# Mutational analysis of a nanobody against a bacterial calcium-binding protein

The target was a calcium-binding protein from a Betaproteobacteria bacterium.

Target sequence: MQGLLEEMQQCKSVKACIDFALTDAYGEYEHASAWLTCIETMFGRFDRVRLMGEQVALQGFNLENELTVVVVCRKGKRRACIALDSVEFPDITPIEARWLKAWRKSSRGVA

Starting nanobody, numbered sequentially along the chain: QVQLVETGGGSVQAGDSLTLSCAASERIDDFLRMGWYRQVPGKEREPVAALNVLYGRTNYADSVEGRFTISRDNAKNTMYLRMSSLKPEDTAVYYCAARKPRRGAYASLYWGQGTQVTVSS

A model of the two together, with the target as the first chain:
């Protein structure tokens, strides 16, 4: 069993998620790396996401410019890196929604 | 400390096949993600293939899809990149990389030393 995923699922508030994700992380690059790890761990289970109402294949997650969490999406032969806040994960659980809210709050809309 | 050791690089002719190995100092299942990157001198390192260990998903760069296959042997703690239909454009230093599922400041990407692949026309 993936221990990090299990620990993330035990975070009961947005604040707990942020505190967990950013444990001993003090610089912006450490914050970005920490968020990438948490996001990939919890949301990597999705095969597809919705982008502007269209279903596209989820291929993974990455950091753009070492600071911005992006989703690697594919539709046919086209591959694109899309801002995390621009994709919709279908049928997310309340815990997953909490983690997205935590990421948004920590990032404060910074892209 | 995670150690990754690439082997299997070399010089081949266009159209040939070559398999790279990445031996890890830990079980493959201890990682969140493993993958292959490559770098041509003077250019940035670029992703080639990735294996999401937790969910078992693979993905490939457009330039190698259909020609390269990432796989693993859990008993040997080894990830592979099987490269077929090689082209001169595939010439690069190939790096194995892995990310552990750790929170906070301990979320990091570990790299191997690199192995040279040279494809002659």
């Amino acid at each position: 069993m993936q221990g990090l995923l299990e620990e993330m699922q035990q975070c009961k508030s947005v604040k707990a998620c942020i505190d967990f994700a950013l444990t001993d992380a003090y610089g912006e690059y450490e914050h970005a790396s920490a968020w990438l790890t948490c996001i990939e761990t919890m949301f990597g289970r999705f095969d597809r996401v919705r982008l502007m109402g269209e279903q596209v294949a989820l291929q993974g997650f990455n950091l753009e410019n070492e600071l911005t969490v992006v989703v690697v999406c594919r539709k046919g032969k086209r591959r694109a890196c899309i801002a995390l806040d621009s994709v919709e994960f279908p049928d997310i659980t309340p815990i997953e929604a909490r983690w997205l809210k935590a990421w948004r709050k920590s990032s404060r809309g910074v892209a | 400390q995670v150690q990754l050791v690439e082997t299997g690089g070399g010089s081949v002719q266009a159209g040939d096949s070559l398999t790279l190995s990445c031996a890890a100092s830990e079980r493959i299942d201890d990682f969140l993600r493993m993958g292959w990157y490559r770098q041509v001198p003077g250019k940035e390192r670029e992703p080639v293939a990735a294996l999401n260990v937790l969910y078992g998903r693979t993905n490939y760069a457009d330039s190698v899809e259909g020609r390269f296959t990432i796989s693993r042997d859990n008993a040997k703690n080894t990830m592979y990149l099987r490269m077929s239909s090689l082209k001169p454009e595939d010439t690069a230093v190939y790096y194995c990389a892995a990310r552990k599922p750790r929170r906070g400041a301990y979320a990091s990407l570990y790299w191997g030393q690199g192995t040279q692949v040279t494809v002659s026309s």

All structures and effects described here were computed, and none rests on a binding measurement.

## The CDR loops and their flanks

The variant Leu54→Asn + Arg99→Leu + Gly104→Ile was predicted to bind more weakly than the starting nanobody, the initial reference. In CDR3, Leu99 lost the hydrogen bond to target Ser33, while Ile104 exchanged a backbone bond to target Ala21 for one to Thr37 and packed among Leu4, Phe20, Ala21 and Ala34. Asn54 in CDR2 only grazed the target, and the pose shifted.

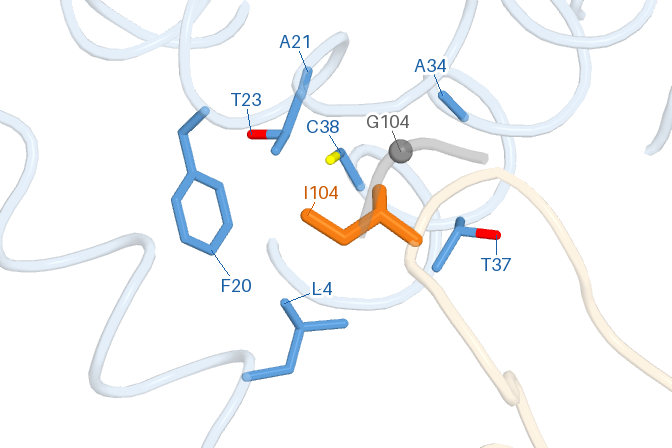
Gly104→Ile near target Leu4, Phe20, Ala21 and Ala34, with the old residue gray, the new orange and the target blue. Each close-up shows one of several predicted models, with close polar atoms joined by dashes; the text follows the consensus of the predictions, so the two can differ.

Leu54→Ala + Arg57→Lys + Arg103→Ser was strongly disfavored by the calculation. Arg57 in CDR2 had formed a salt bridge with target Asp47, and Arg103 in CDR3 had rested against target Phe20 and Thr23. No reliable complex emerged, leaving the cause unresolved.

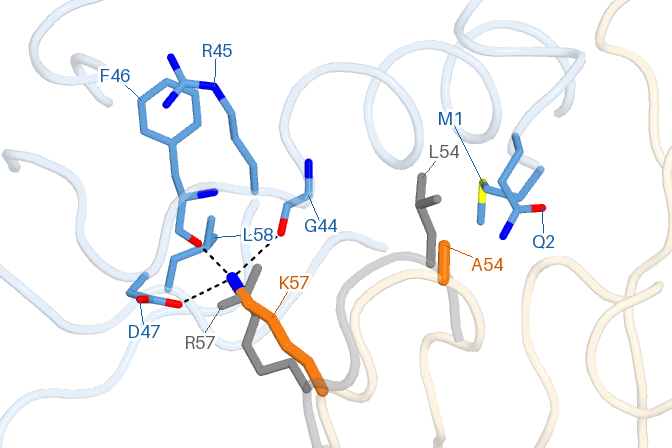
Arg57→Lys and Leu54→Ala with target Met1, Gln2 and Gly44 to Asp47.

Arg33→Tyr + Tyr55→Ser + Tyr106→Glu was predicted to bind far worse and could not be placed with confidence. It removed the CDR1 arginine paired with target Glu40 and the CDR2 ring lying against target Gly44 and Arg45. It also put a carboxylate where tyrosine had hydrogen-bonded to target Asp24, possibly causing repulsion.

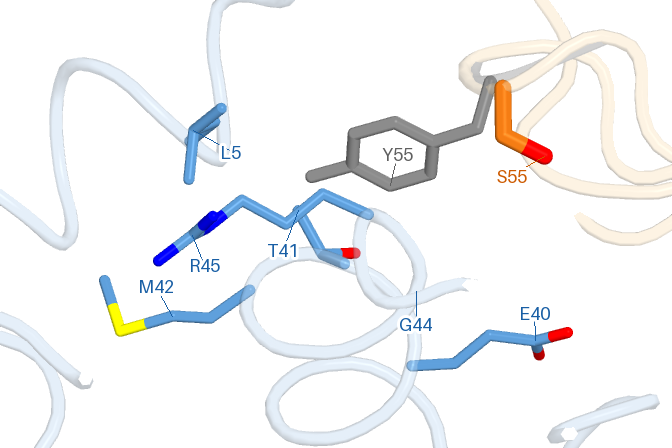
Tyr55→Ser, laid onto the reference pose, beside target Thr41, Gly44 and Arg45.

Phe31→Leu + Arg57→Lys + Leu109→Thr was predicted to bind more tightly and became the reference. Lys57 kept arginine's bonds to the backbone of target Gly44 and Phe46 and its salt bridge with Asp47, suggesting that either cation suited this loop. Binder positions 31 and 109 made no persistent contact before or after, so the contacts did not explain the gain.

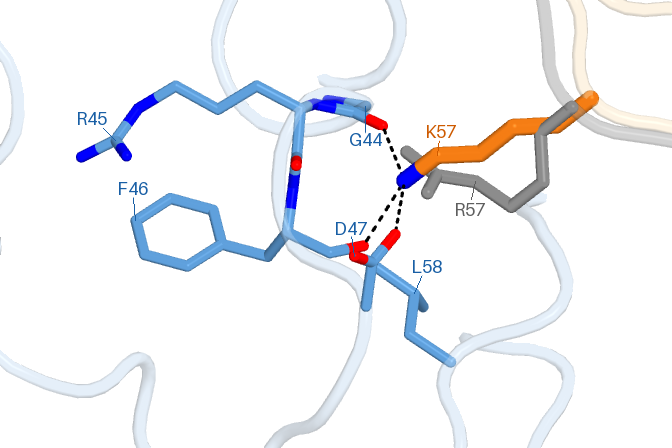
Arg57→Lys beside target Gly44, Phe46 and Asp47.

## CDR1, CDR3 and the target surface around Asp24

The calculation strongly disfavored Leu32→Trp + Tyr106→Gly + Ser108→Ala. Trp32 retained contact with target Thr37 and reached Met1, while position 108 remained peripheral. Gly106 gave up the packing and hydrogen bond at target Asp24, and neighboring Arg103 and Gly104 also lost contacts, perhaps because glycine loosened CDR3.

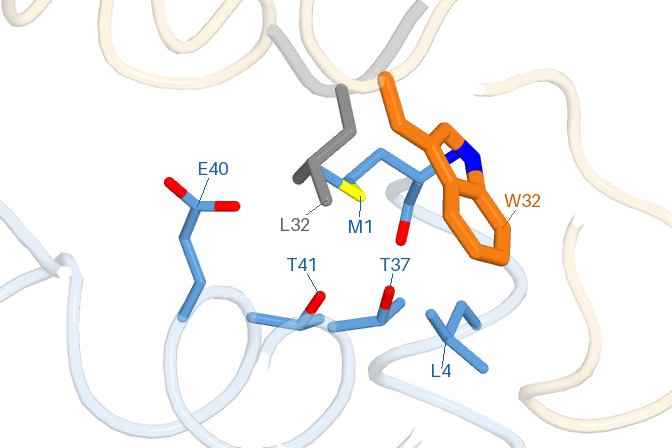
Leu32→Trp near target Met1, Thr37 and Glu40.

Much weaker binding was predicted for Pro101→Phe + Tyr106→Asn. Phe101 lay against target Leu4 as proline had, while Asn106 bonded to the backbone of target Asp24 and touched Ala25. Binder Asn52, Leu54 and Arg103 each lost a contact. A hydrogen bond at 106 may have been a poor substitute for a ring, although the two mutations were not separated.

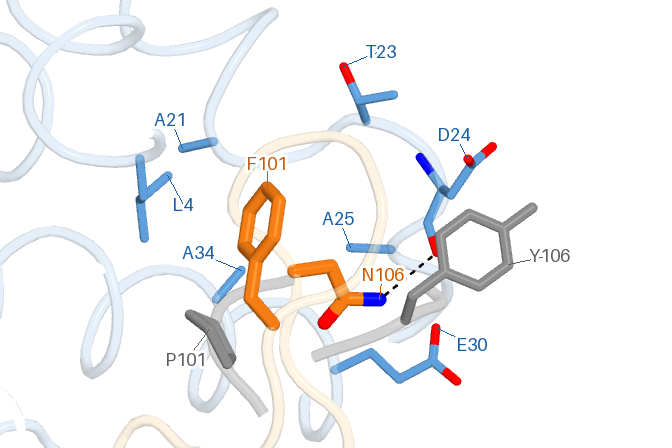
Tyr106→Asn and Pro101→Phe near target Leu4, Asp24 and Ala25, with the reference laid onto the new pose.

Arg33→Tyr + Arg103→Ile + Gly104→Trp was predicted to bind much worse. Tyr33 lost the salt bridge to target Glu40, and Ile103 left target Phe20 and Thr23. In a shifted pose, Trp104 lay against target Thr23 and Asp24 without glycine's backbone bond to Ala21, suggesting that bulk hindered the close approach of the two main chains.

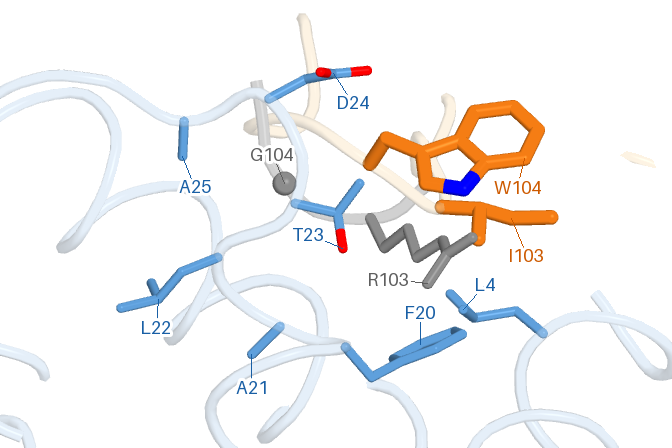
Gly104→Trp and Arg103→Ile along target Phe20 to Ala25.

Lys57→Arg + Arg103→Gly was disfavored by the calculation. The restored Arg57 made the same contacts as lysine, whereas Gly103 only brushed target Thr23, and binder Gly104 and Ala105 lost their backbone bonds to target Ala21 and Thr23. The arginine at 103 may therefore have steadied its neighbors, though the reversion could also have contributed.

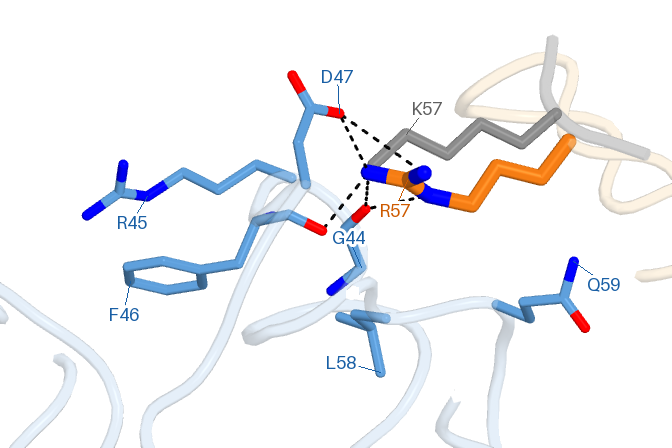
Lys57→Arg beside target Gly44 to Asp47.

For Leu32→Phe + Asn59→Tyr, predicted binding was weaker. Phe32 added packing against target Met1 and Glu40, but Tyr59 in CDR2, while still touching target Gln59, no longer bonded to its backbone. A short amide plausibly fitted this strand better than a ring.

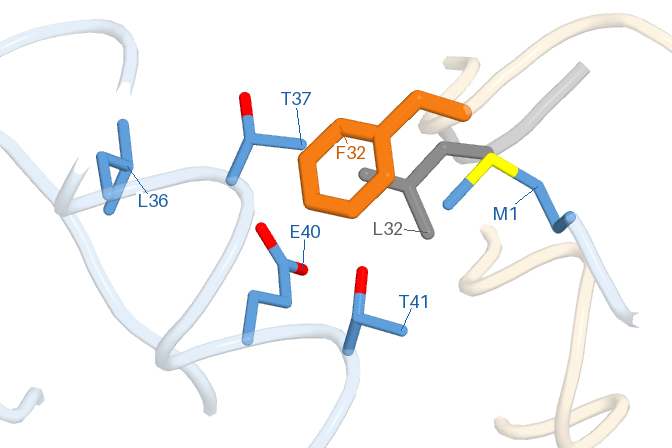
Leu32→Phe with target Met1, Thr37 and Glu40.

Arg103→Tyr + Gly104→Leu + Ala107→Pro was heavily disfavored, and the calculation gave no dependable pose. The replaced residues had hydrogen-bonded to target Thr23, Ala21 and Ser33, respectively. Proline restricts the main chain and lacks an amide hydrogen, so it may have disrupted the backbone bond at 107.

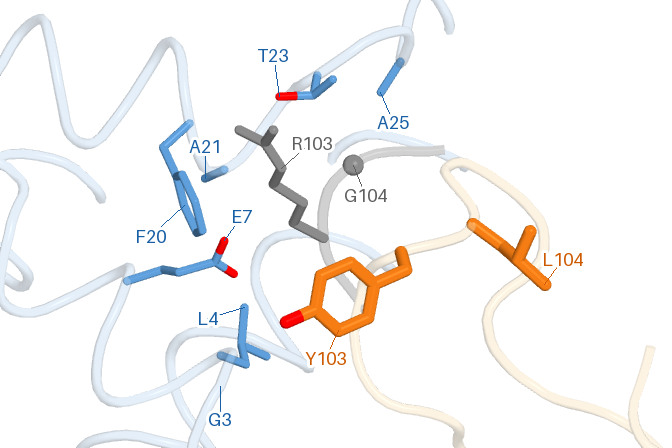
Gly104→Leu and Arg103→Tyr, laid onto the reference pose, near target Leu4, Phe20, Ala21 and Thr23.

Arg102→Ser + Gly104→Leu + Ala105→Leu was predicted to bind far more weakly. Ser102 lost only marginal contacts. Leu105 settled among target Leu4, Phe20, Ala21 and Ala34, and Leu104 against target Asp24, but both backbone pairings with Ala21 and Thr23 disappeared. As with Ile104, covering this hydrophobic patch apparently did not offset the accompanying losses.

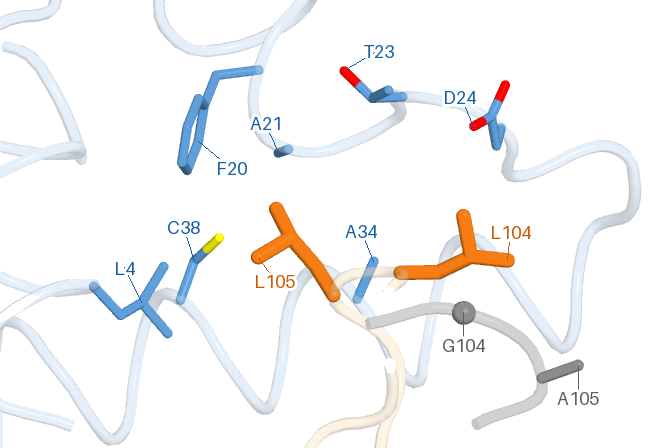
Ala105→Leu and Gly104→Leu near target Leu4, Phe20, Ala21 and Asp24, with the reference laid onto the new pose.

## The target helix from Glu30 to Thr41 and its adjoining loops

Arg33→Ile + Pro101→Val + Tyr106→Phe was predicted to bind much more tightly and was carried forward as the reference. The pose shifted, and Phe106, lacking tyrosine's hydroxyl, left target Asp24 to lie against Glu30 and Ser33. Ile33 only skimmed target Glu40, which now formed a salt bridge with binder Arg99, and Val101 traded target Leu4 for a light contact with Thr37. Binder Arg103 gained a bond to the backbone of target Asp24 and packing against Tyr26. The benefit probably came from reseating CDR3, but no single mutation could be credited, and the Arg99 salt bridge had also appeared in disfavored variants.

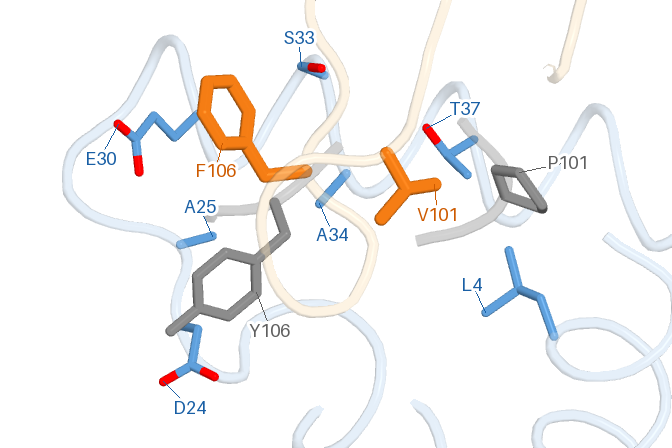
Tyr106→Phe and Pro101→Val near target Asp24, Glu30, Ser33 and Thr37.

Far worse binding was predicted for Leu32→Phe + Arg99→Tyr + Val101→Asn. Tyr99 offered target Glu40 a neutral hydrogen bond in place of a salt bridge and lost target Leu36 and Thr37. Phe32 and Asn101 both reached target Thr41, while binder Arg103 lost interactions with target Asp24, Tyr26 and Glu30. The new contacts seemingly could not replace two charge pairs.

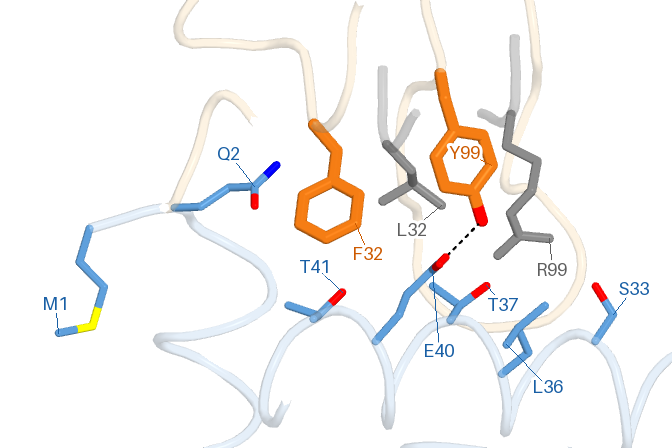
Leu32→Phe and Arg99→Tyr beside target Leu36, Thr37, Glu40 and Thr41.

The calculation favored Leu31→Met + Ser108→Leu, which became the reference. Met31, like leucine, only grazed target Met1, and neither residue at 108 held a stable contact. Binder Arg99 gained hydrogen bonds to the side chain and backbone of target Ser33, while binder Leu54 lost target Met1. The effect was presumably indirect, perhaps acting through loop conformation.

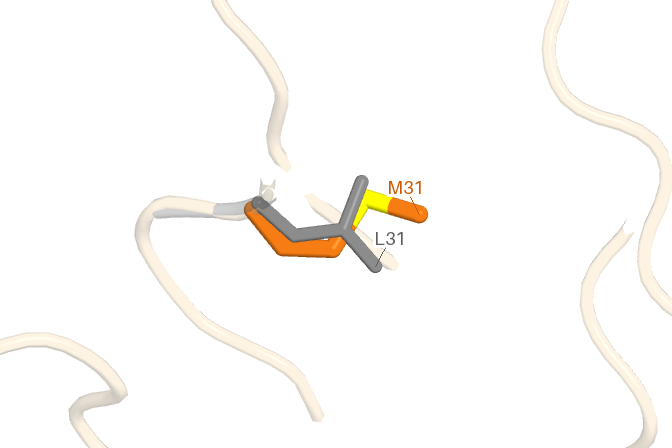
Leu31→Met, with no target residue near enough to be drawn.

Arg99→Glu + Phe106→Tyr was predicted to bind much more weakly. Glu99 lost all of arginine's interactions with target Ser33, Leu36, Thr37 and Glu40, whereas Tyr106 preserved the packing against target Glu30 and Ser33. Charge reversal near the acidic Glu40 was thus the likelier cause.

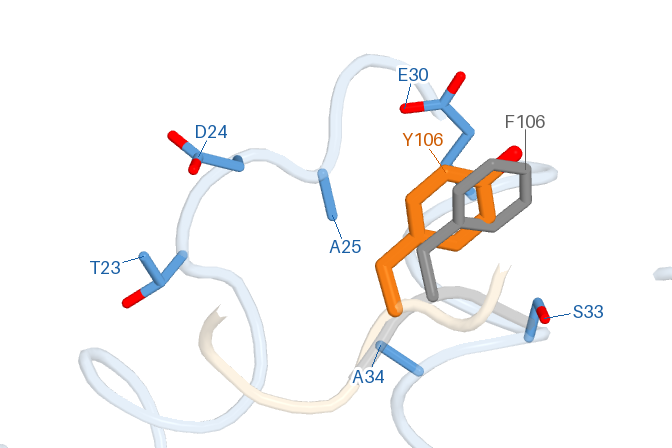
Phe106→Tyr near target Asp24, Glu30 and Ser33.

Asp30→Asn + Leu54→Trp + Arg103→Lys was strongly disfavored by the calculation. Asn30 lost a faint contact, and Trp54 covered target Met1 and Gln2 instead of Gln2 and Leu5. Lys103 paired with target Asp24 but gave up its backbone, the Tyr26 packing and the Glu30 salt bridge. Arginine's broad guanidinium group may have spanned partners that a single amine could not.

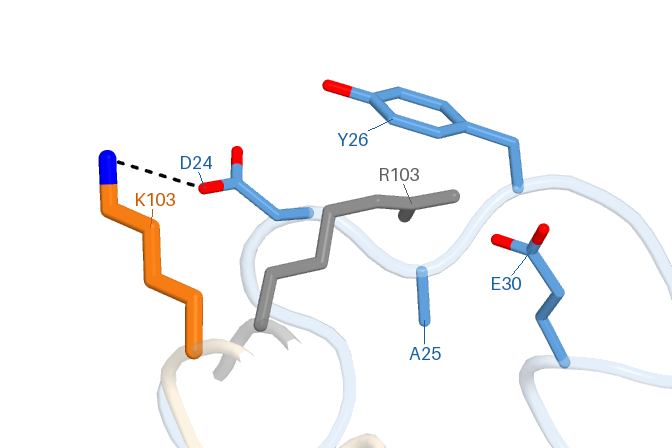
Arg103→Lys among target Asp24, Ala25, Tyr26 and Glu30.

Tyr55→Ser + Arg99→Asn + Phe106→His was predicted to bind far worse, with no trustworthy pose. It removed the tyrosine bonded to the backbone of target Thr41, shortened and neutralized the partner of target Glu40, and made the ring at 106 more polar. Their separate costs could not be determined.

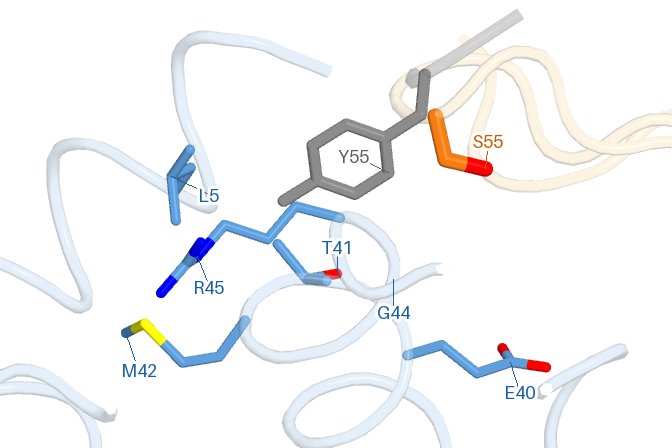
Tyr55→Ser near target Thr41, Gly44 and Arg45.

## The interface as a whole

The best design carried Phe31→Met + Arg33→Ile + Arg57→Lys + Pro101→Val + Tyr106→Phe + Ser108→Leu + Leu109→Thr. It was predicted to bind much more tightly than the starting nanobody, through a confidently modelled interface.

Final sequence: QVQLVETGGGSVQAGDSLTLSCAASERIDDMLIMGWYRQVPGKEREPVAALNVLYGKTNYADSVEGRFTISRDNAKNTMYLRMSSLKPEDTAVYYCAARKVRRGAFALTYWGQGTQVTVSS

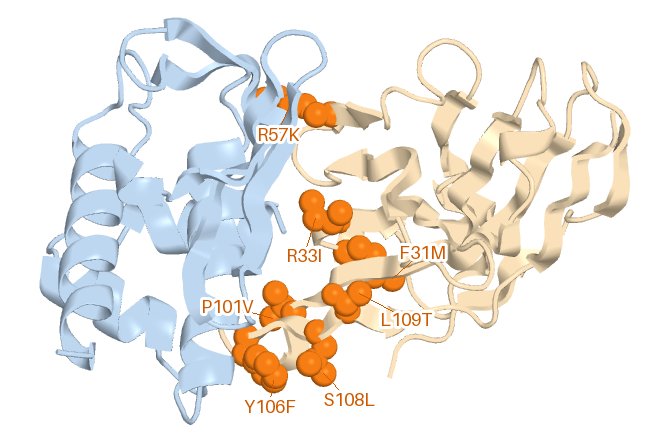
The final complex, with the target pale blue, the nanobody pale orange and the mutated side chains as orange spheres.

The predictions favored cationic side chains facing the target's acidic residues and hydrogen-bonding to nearby groups: Arg99 at target Glu40, Arg103 at target Glu30, and Lys57 at target Asp47, where arginine made similar contacts. Around these, they favored aromatic rings at binder positions 55 and 106, leucines at 32 and 54, and Asn59 against the target strand. Small residues at 104, 105 and 107 appeared to let the CDR3 backbone approach the target.

The predictions disfavored variants that removed the charge at 99, replaced Arg103 even with lysine, put small or more polar residues at 55 or 106, or added bulk at 32, 54, 104 or 105. Because mutations always came in combination, these preferences remained inferences, but added hydrophobic packing was repeatedly disfavored when it came at the expense of backbone hydrogen bonds or salt bridges.